Researcher: The target is the N-acetyltransferase domain of mycothiol acetyltransferase from Nocardia farcinica.

Its sequence is: ITVRWTQRLDGETADAVRELLAAASAADGVAPVSEQAVLSLGEPGAARHLLAEHDGELAGYANLVPAHGDHPAMAEAAVAPARRGRGIGTALVREALAAGGADARVWAHGDRPAAKAVAARLGLRTARELWQMRRSLA

The starting antibody Fv is: VH: QVQLQESGPGLVKPSETLSLTCTVSGFSVSSGGWHWVRQAPGKGLEWLGVIFDPTVTVYNTPFTSRLTISVDTSKNQFSLKLSSVTAADTAVYYCARFPYLGKYHWGQGTLVTVSS VL: EIVLTQSPDFQSVTPKEKVTITCRASQSVDTSLHWYQQKPDQSPKLLIKHGSTLESGIPSRFSGSGSGTDFTLTINSLEAEDAATYYCQQKFSAPYTFGQGTKLEIK

Modelled complex:
């Protein structure tokens, strides 16, 4: 498993991330990251992108918006459904929290049992580091 | 085994809406990115846009006001609508999938002629 | 948008000769440039990914090189079946533009 940061995604890599997110959405029944994170794939901006590759294939993605103003750094992560259970989610969250600093937070939108396992493995508090970003509105 | 097949009218009148459907077999339309590309007779290839279900769509800039790409998951299809067409929109239209891993897939193409 | 300019527009060549087609981008596309072959009445066929990676099933006489703004498709020892139009495409930044095409004719 190789993880790397980039400030900007070329179009082909952004499309690979979009395809990973679509597969995760189909498997989980919910969007794996926020709409803002998806929009950031196509435009240079404050967001940083973390790519996890395994066997030459994109296996995971994390979005990090650095802290700004009163807002803490915020990360969102997703793992390709076919690649889950291999420590990729833990690697993504660990790296994103290291880059985001002491107040960084991570959102878990789907795959909640895996998100809880990652939080436990990394010693994270659910109320501060793990939170469902999108609440259902009836 | 992924196969793409374009369908739709071969003739469209000026000022009307060009409407095409791509039927996907061997893969779920919900799990990939789906492209439209066209080629005017005797001319080069022109990328029109891509859709990633559930809601990410990127269009080529000249088409942002006229082009809509959409997905129908119940029929495993994706579609193109191009409004206010002129003779300049006469082309062979291709649907395509460009996966990160594996082979690219193209439909066979369908000619749409814009004429009175 | 990124404009891709191919050269030449047209070339008539003898079998067994080496053919070189260039693609110049109006700004850097790093290595996100791909080459396609298109025969009459057929869909485009991917030959080369990422400037230099030969697609599975493509004969080894095809090769690609370059990065940034200048890219080259090379056909070593041209075969009669290679008569076609060749296109470059960048996938660095949407819209994913194509070059204008290079038509190869075999004598």
């Amino acid at each position: 498993i190789t993880v790397r940061w980039t400030q900007r995604l070329d179009g082909e890599t952004a499309d690979a991330v979009r395809e990973l997110l679509a597969a995760a959405s189909a498997a989980d029944g919910v969007a794996p990251v926020s709409e803002q994170a998806v929009l950031s794939l196509g435009e240079p901006g404050a967001a940083r992108h973390l790519l996890a590759e395994h066997d030459g294939e994109l296996a995971g993605y994390a979005n990090l918006v650095p802290a700004h103003g009163d807002h803490p750094a915020m990360a969102e992560a997703a793992v390709a459904p076919a690649r889950r259970g291999r420590g990729i989610g833990t690697a993504l969250v660990r790296e994103a929290l290291a880059a985001g600093g002491a107040d960084a937070r991570v959102w878990a939108h789907g795959d909640r049992p895996a998100a809880k396992a990652v939080a436990a493995r990394l010693g994270l508090r659910t109320a501060r580091e793990l939170w469902q970003m999108r609440r259902s509105l009836a | 085994q992924v196969q793409l097949q374009e369908s739709g009218p071969g003739l469209v009148k000026p000022s009307e809406t060009l409407s095409l459907t791509c039927t996907v077999s061997g893969f779920s339309v919900s799990s990939g990115g789906w492209h439209w590309v066209r080629q005017a007779p005797g001319k080069g290839l022109e990328w029109l846009g891509v859709i990633f279900d559930p809601t990410v769509t990127v269009y080529n800039t000249p088409f942002t006001s006229r082009l809509t790409i959409s997905v129908d998951t119940s029929k495993n299809q994706f579609s193109l609508k191009l409004s206010s067409v002129t003779a300049a929109d006469t082309a062979v239209y291709y649907c395509a999938r460009f996966p990160y891993l594996g082979k690219y897939h193209w439909g066979q193409g369908t000619l749409v002629t814009v004429s009175s | 948008e990124i404009v891709l300019t191919q050269s030449p527009d047209f070339q008539s060549v003898t079998p067994k000769e080496k053919v070189t087609i260039t693609c110049r981008a109006s700004q850097s596309v790093d290595t996100s440039l791909h080459w396609y072959q298109q025969k009459p009445d057929q869909s485009p066929k991917l030959l080369i990914k990422h400037g230099s990676t030969l697609e599975s099933g493509i004969p080894s006489r095809f090769s690609g090189s370059g990065s940034g703004t200048d890219f080259t498709l090379t056909i070593n020892s041209l075969e009669a079946e290679d008569a076609a139009t060749y296109y470059c495409q960048q996938k660095f930044s949407a819209p994913y533009t194509f070059g204008q095409g290079t038509k190869l004719e075999i004598k």

Where is the site?

Modeller: It centres on an acidic target helix bearing Glu12, Asp15 and Glu19, along with Asp10 in the preceding loop. Numbering is sequential along each chain, not by an antibody scheme. Every structure and outcome here is a computed view of the interface, not a laboratory measurement.

Researcher: What does heavy-chain Phe52Tyr + Tyr100Ser do?

Modeller: Phe52 lies against target Asp15, Arg18 and Glu19, and Tyr100 against target Ala16. The mutant is predicted to weaken binding greatly, so the starting design remains the current lead. It cannot be placed reliably on the target, so contacts offer no explanation, and neither substitution can be singled out.

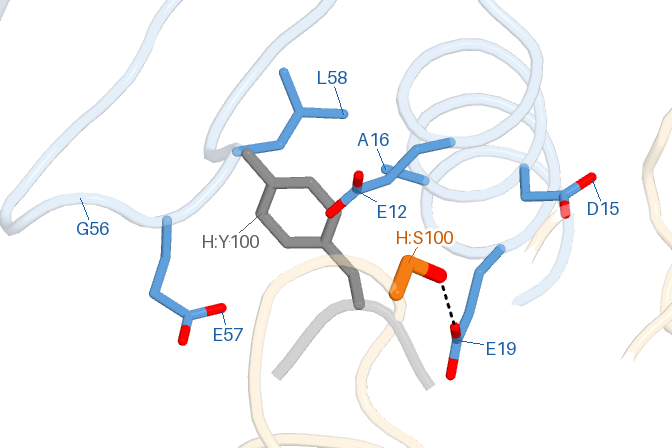
Heavy-chain Tyr100Ser is shown near target Glu12, Ala16 and Glu19, with the old side chain gray, the new one orange and target residues blue. Throughout, dashed lines are the polar contacts of just the one model drawn; some don't hold up in repeat predictions, and the text doesn't count them.

Researcher: And heavy-chain Val56Ile + light-chain Lys91Gly?

Modeller: Val56 touches target Arg18, while Lys91 rests on target Glu12 and makes backbone hydrogen bonds with it and Gly11. This is a large predicted loss, and the pair is dropped. The modelled binding position is again uncertain. Glycine might loosen the hydrogen-bonding loop, but either substitution could be responsible.

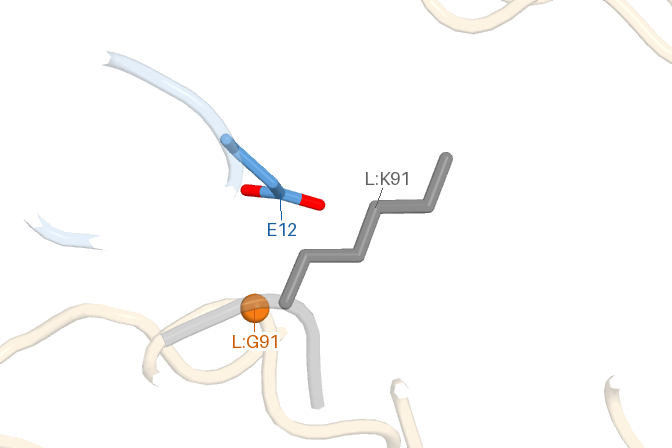
Light-chain Lys91Gly is shown beside target Glu12.

Researcher: What about heavy-chain Val56Met alone?

Modeller: Valine reaches only target Arg18. Methionine is predicted to strengthen binding greatly, and this mutant becomes the current lead. The new side chain keeps that contact and adds target Leu21, Ala22 and Val38. Its length and flexibility probably let it cover a hydrophobic patch beyond valine's reach.

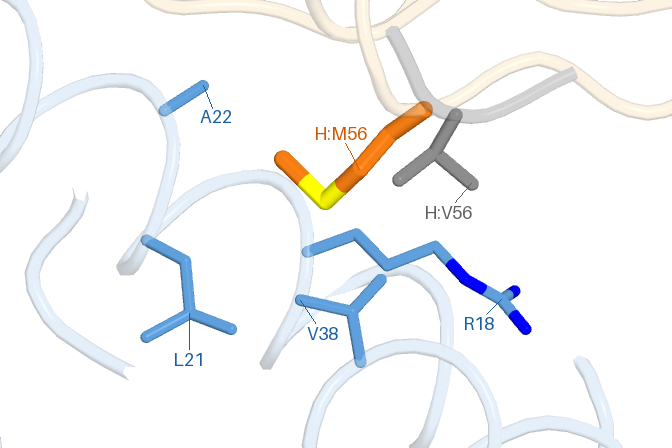
Heavy-chain Val56Met is shown with target Arg18, Leu21, Ala22 and Val38.

Researcher: How does heavy-chain Leu101Pro fare on top of that?

Modeller: Leu101, in CDR-H3, sits against target Glu57. The substitution is a predicted gain and joins the current lead. Proline touches the same residue, so the contacts do not explain the difference. Its ring may steady the loop in a suitable shape.

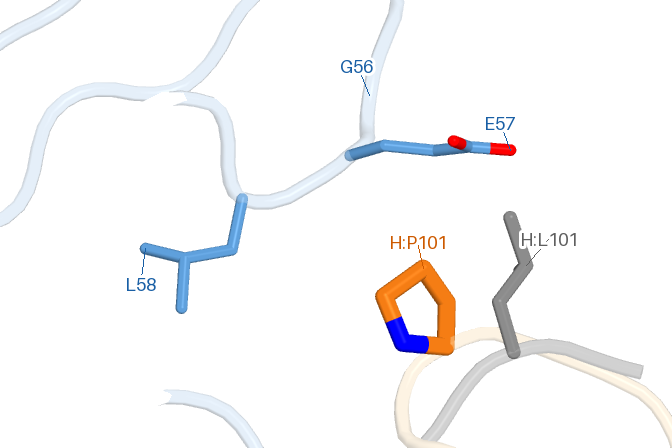
Heavy-chain Leu101Pro is shown with target Gly56, Glu57 and Leu58.

Researcher: What happens with heavy-chain Met56Glu?

Modeller: In the current lead, Met56 contacts target Arg18, Ala22 and Val38. The mutant is a poorer predicted binder, so methionine stays. Glutamate forms a salt bridge with Arg18 but gives up Ala22 and Val38. Pairing the charges apparently does not repay the lost hydrophobic contact.

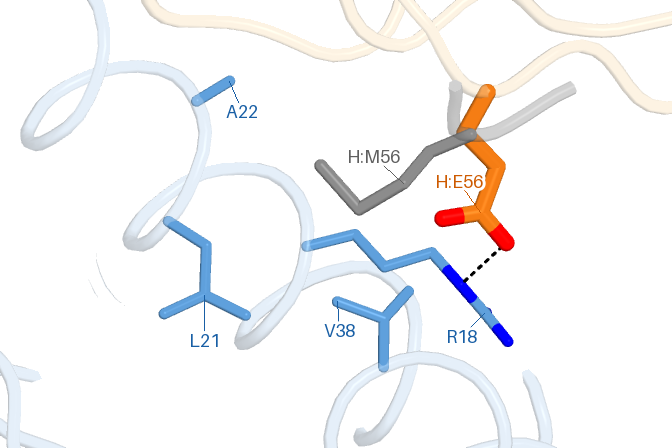
Heavy-chain Met56Glu is shown with target Arg18, Leu21, Ala22 and Val38.

Researcher: And heavy-chain Ser31Arg + Tyr100Glu?

Modeller: Ser31 touches target Ala23, and Tyr100 now lies against target Glu12. The pair is predicted to diminish binding sharply and is not kept. Neither new side chain holds a stable contact. Heavy-chain Gly33 also loses its backbone hydrogen bond to target Glu19, and heavy-chain Pro101 leaves target Glu57. The acidic surface may repel the glutamate, though the bulky arginine could also be disruptive.

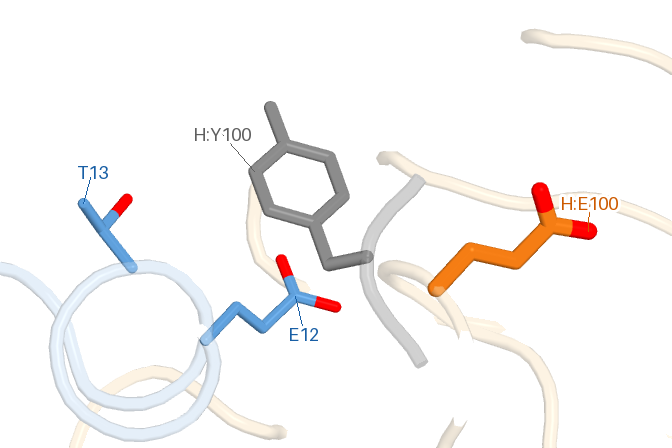
Heavy-chain Tyr100Glu is shown with target Glu12 and Thr13.

Researcher: What about light-chain Phe92Leu + Tyr96Phe?

Modeller: Phe92 makes a backbone hydrogen bond with target Gly11. Tyr96 nestles against target Gly11 and Asp15, hydrogen bonding to the Gly11 backbone and to Asp15. The predicted loss is large, and the current lead stands. Leu92 keeps the backbone bond and touches target Asp10, while Phe96 keeps the packing but loses the hydrogen bonds. The missing hydroxyl is the likelier cause, although this pair does not isolate it.

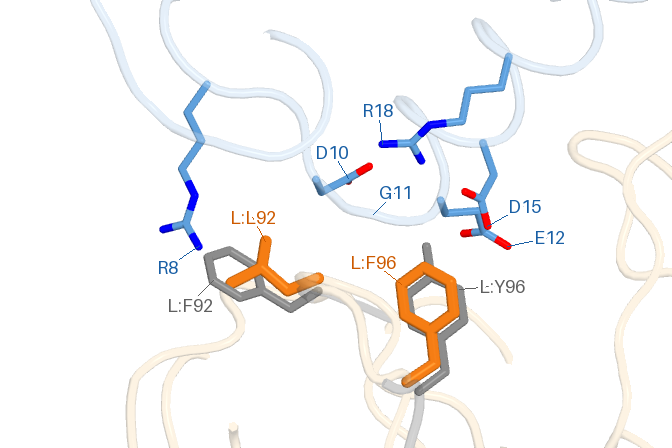
Light-chain Phe92Leu + Tyr96Phe is shown with target Arg8, Asp10, Gly11 and Asp15.

Researcher: How does light-chain Tyr96Glu compare with the current lead?

Modeller: This replaces the same tyrosine that holds target Gly11 and Asp15. It is predicted to weaken binding and is set aside. Glu96 puts a negative charge near Asp15, and light-chain Lys91 loses its backbone bond to Gly11. Repulsion and the loss of tyrosine's contacts probably both contribute.

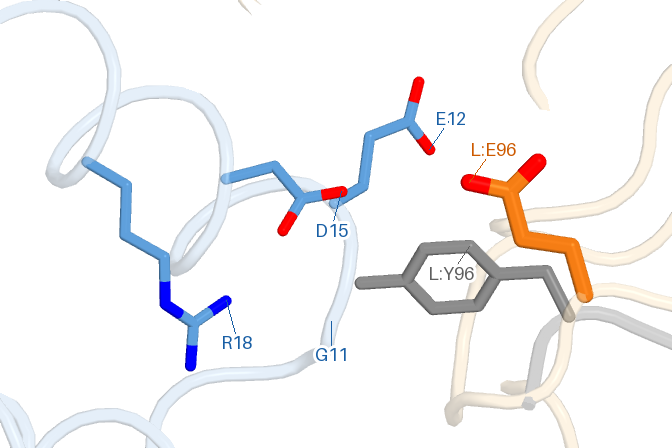
Light-chain Tyr96Glu is shown with target Gly11, Glu12 and Asp15.

Researcher: And light-chain Tyr96Trp?

Modeller: Here a larger ring takes tyrosine's place against target Gly11 and Asp15. The mutant is a far poorer predicted binder, so tyrosine stays. Tryptophan touches both residues without hydrogen bonding to either, and heavy-chain Ser31 loses contact with target Ala23. Aromatic packing alone seems insufficient here.

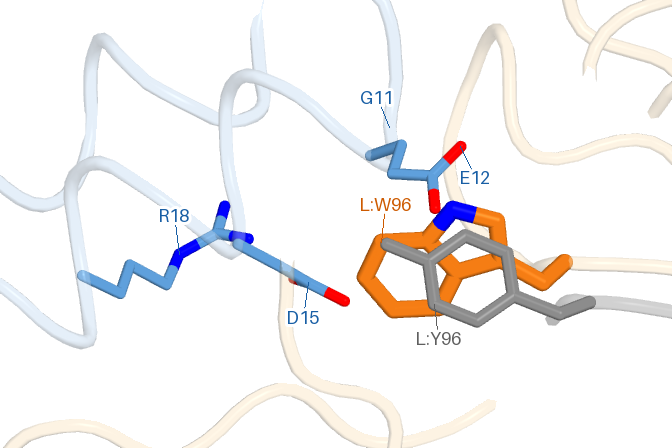
Light-chain Tyr96Trp is shown with target Gly11, Asp15 and Arg18.

Researcher: What does heavy-chain Tyr100Ser do by itself?

Modeller: It removes the ring resting on target Glu12. That is predicted to be harmful, and the current lead is unchanged. Serine still touches Glu12 and even hydrogen bonds to it, which suggests that the ring's broad surface, or its support of the loop, is worth more than that bond.

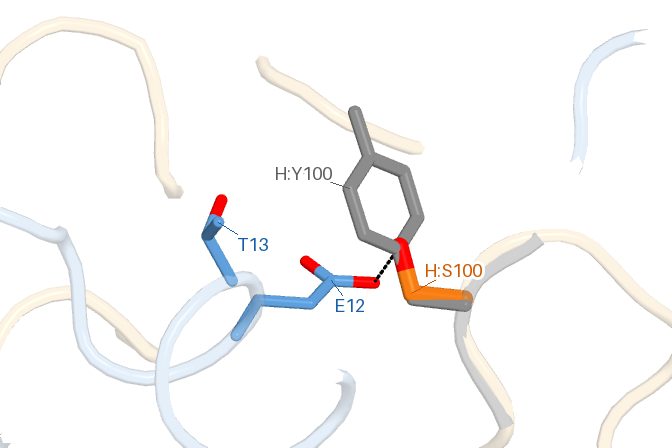
Heavy-chain Tyr100Ser is shown with target Glu12 and Thr13.

Researcher: What about heavy-chain Pro99Arg?

Modeller: Pro99 only grazes target Glu12 and Glu19. The substitution is a predicted loss, so proline is retained. Arginine gains a salt bridge to target Glu57, leaving the result unexplained by contacts. Proline may matter mainly for the shape of CDR-H3.

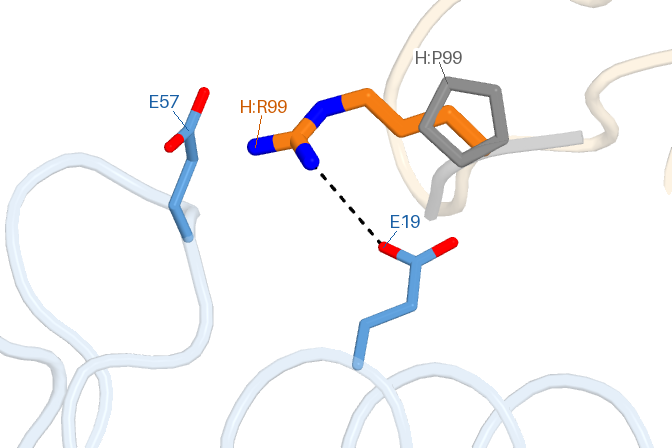
Heavy-chain Pro99Arg is shown with target Glu19 and Glu57.

Researcher: And light-chain Tyr96Pro?

Modeller: The residue replaced is again the tyrosine bonded to target Gly11 and Asp15. Proline is predicted to diminish binding greatly and is not carried forward. It makes no lasting contact with the target, although heavy-chain Tyr100 picks up target Ala16 and light-chain His50 settles against target Glu12. Those additions apparently cannot replace tyrosine's packing and hydrogen bonds.

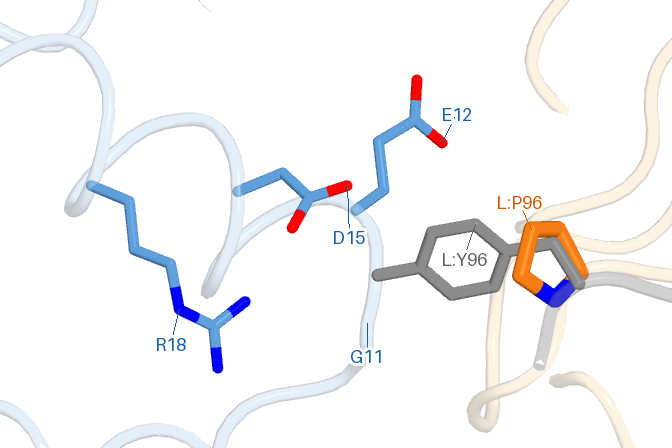
Light-chain Tyr96Pro is shown with target Gly11, Glu12 and Asp15.

Researcher: How does heavy-chain Asp53Gly + light-chain His50Tyr fare?

Modeller: Asp53 just brushes target Ala22, and His50 hydrogen bonds to target Glu12. The pair is predicted to boost binding, and both substitutions enter the current lead. Gly53 remains marginal to the interface. Tyr50 hydrogen bonds to target Asp10 and lies against it and Glu12, while light-chain Lys91 gains a salt bridge to Glu12. These contacts may explain the gain, but removing a negative charge near an acidic target could also help, so neither substitution gets sole credit.

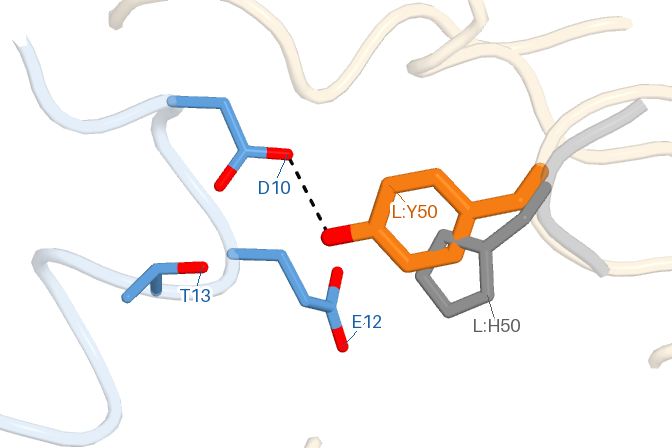
Light-chain His50Tyr is shown with target Asp10, Glu12 and Thr13.

Researcher: What happens with light-chain Ala94Gln?

Modeller: Ala94 has no consistent contact with the target. The substitution is predicted to be harmless but no real help, so alanine stays. Glutamine skims target Asp15 and Arg18, and heavy-chain Tyr104 adds packing against target Glu12. These contacts are probably too minor to matter.

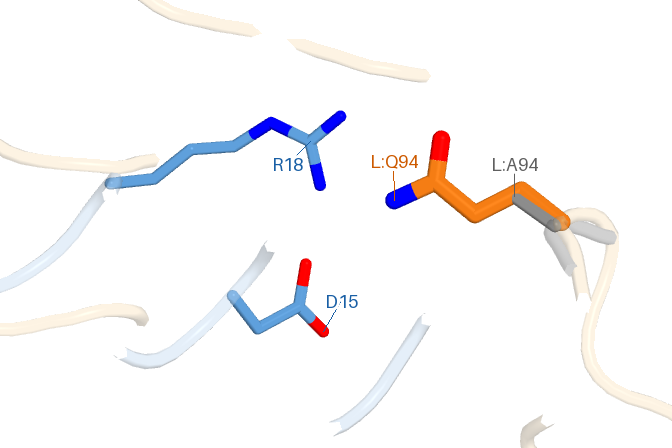
Light-chain Ala94Gln is shown with target Asp15 and Arg18.

Researcher: Which design comes out best overall?

Modeller: The one carrying heavy-chain Asp53Gly + Val56Met + Leu101Pro and light-chain His50Tyr. It is a far better predicted binder than the start, and its interface is modelled with confidence.

Its sequence is: VH: QVQLQESGPGLVKPSETLSLTCTVSGFSVSSGGWHWVRQAPGKGLEWLGVIFGPTMTVYNTPFTSRLTISVDTSKNQFSLKLSSVTAADTAVYYCARFPYPGKYHWGQGTLVTVSS VL: EIVLTQSPDFQSVTPKEKVTITCRASQSVDTSLHWYQQKPDQSPKLLIKYGSTLESGIPSRFSGSGSGTDFTLTINSLEAEDAATYYCQQKFSAPYTFGQGTKLEIK

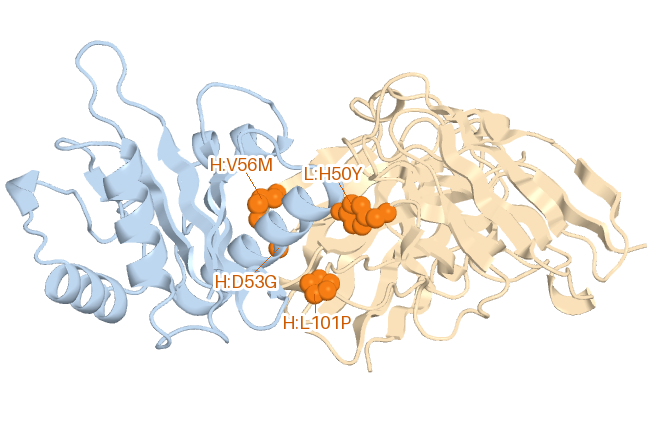
The whole final complex is shown with the target pale blue, the binder pale orange and the side chains that differ from the start as orange spheres.

Researcher: So what does this target want from a binder?

Modeller: The predictions favor a long hydrophobic side chain at heavy-chain position 56, where methionine reaches target Leu21, Ala22 and Val38. They favor tyrosine at light-chain position 96, offering both ring and hydroxyl to target Gly11 and Asp15. In heavy-chain CDR-H3, they prefer Tyr100 flanked by prolines, and light-chain Tyr50 with heavy-chain Gly53 is favored as a pair.

Other modelled contacts support these, though none is tested alone. Target Glu12 is held by heavy-chain Tyr104 and light-chain His34 and Lys91, and target Gly11 by the backbone of light-chain Lys91 and Phe92. Target Glu19 meets the charge of heavy-chain Arg97, the ring of heavy-chain Phe52 and the backbone of heavy-chain Gly33.

The predictions argue against placing a negative charge beside target Asp15, and against trading hydrophobic packing, an aromatic ring or a loop proline for an isolated salt bridge or hydrogen bond.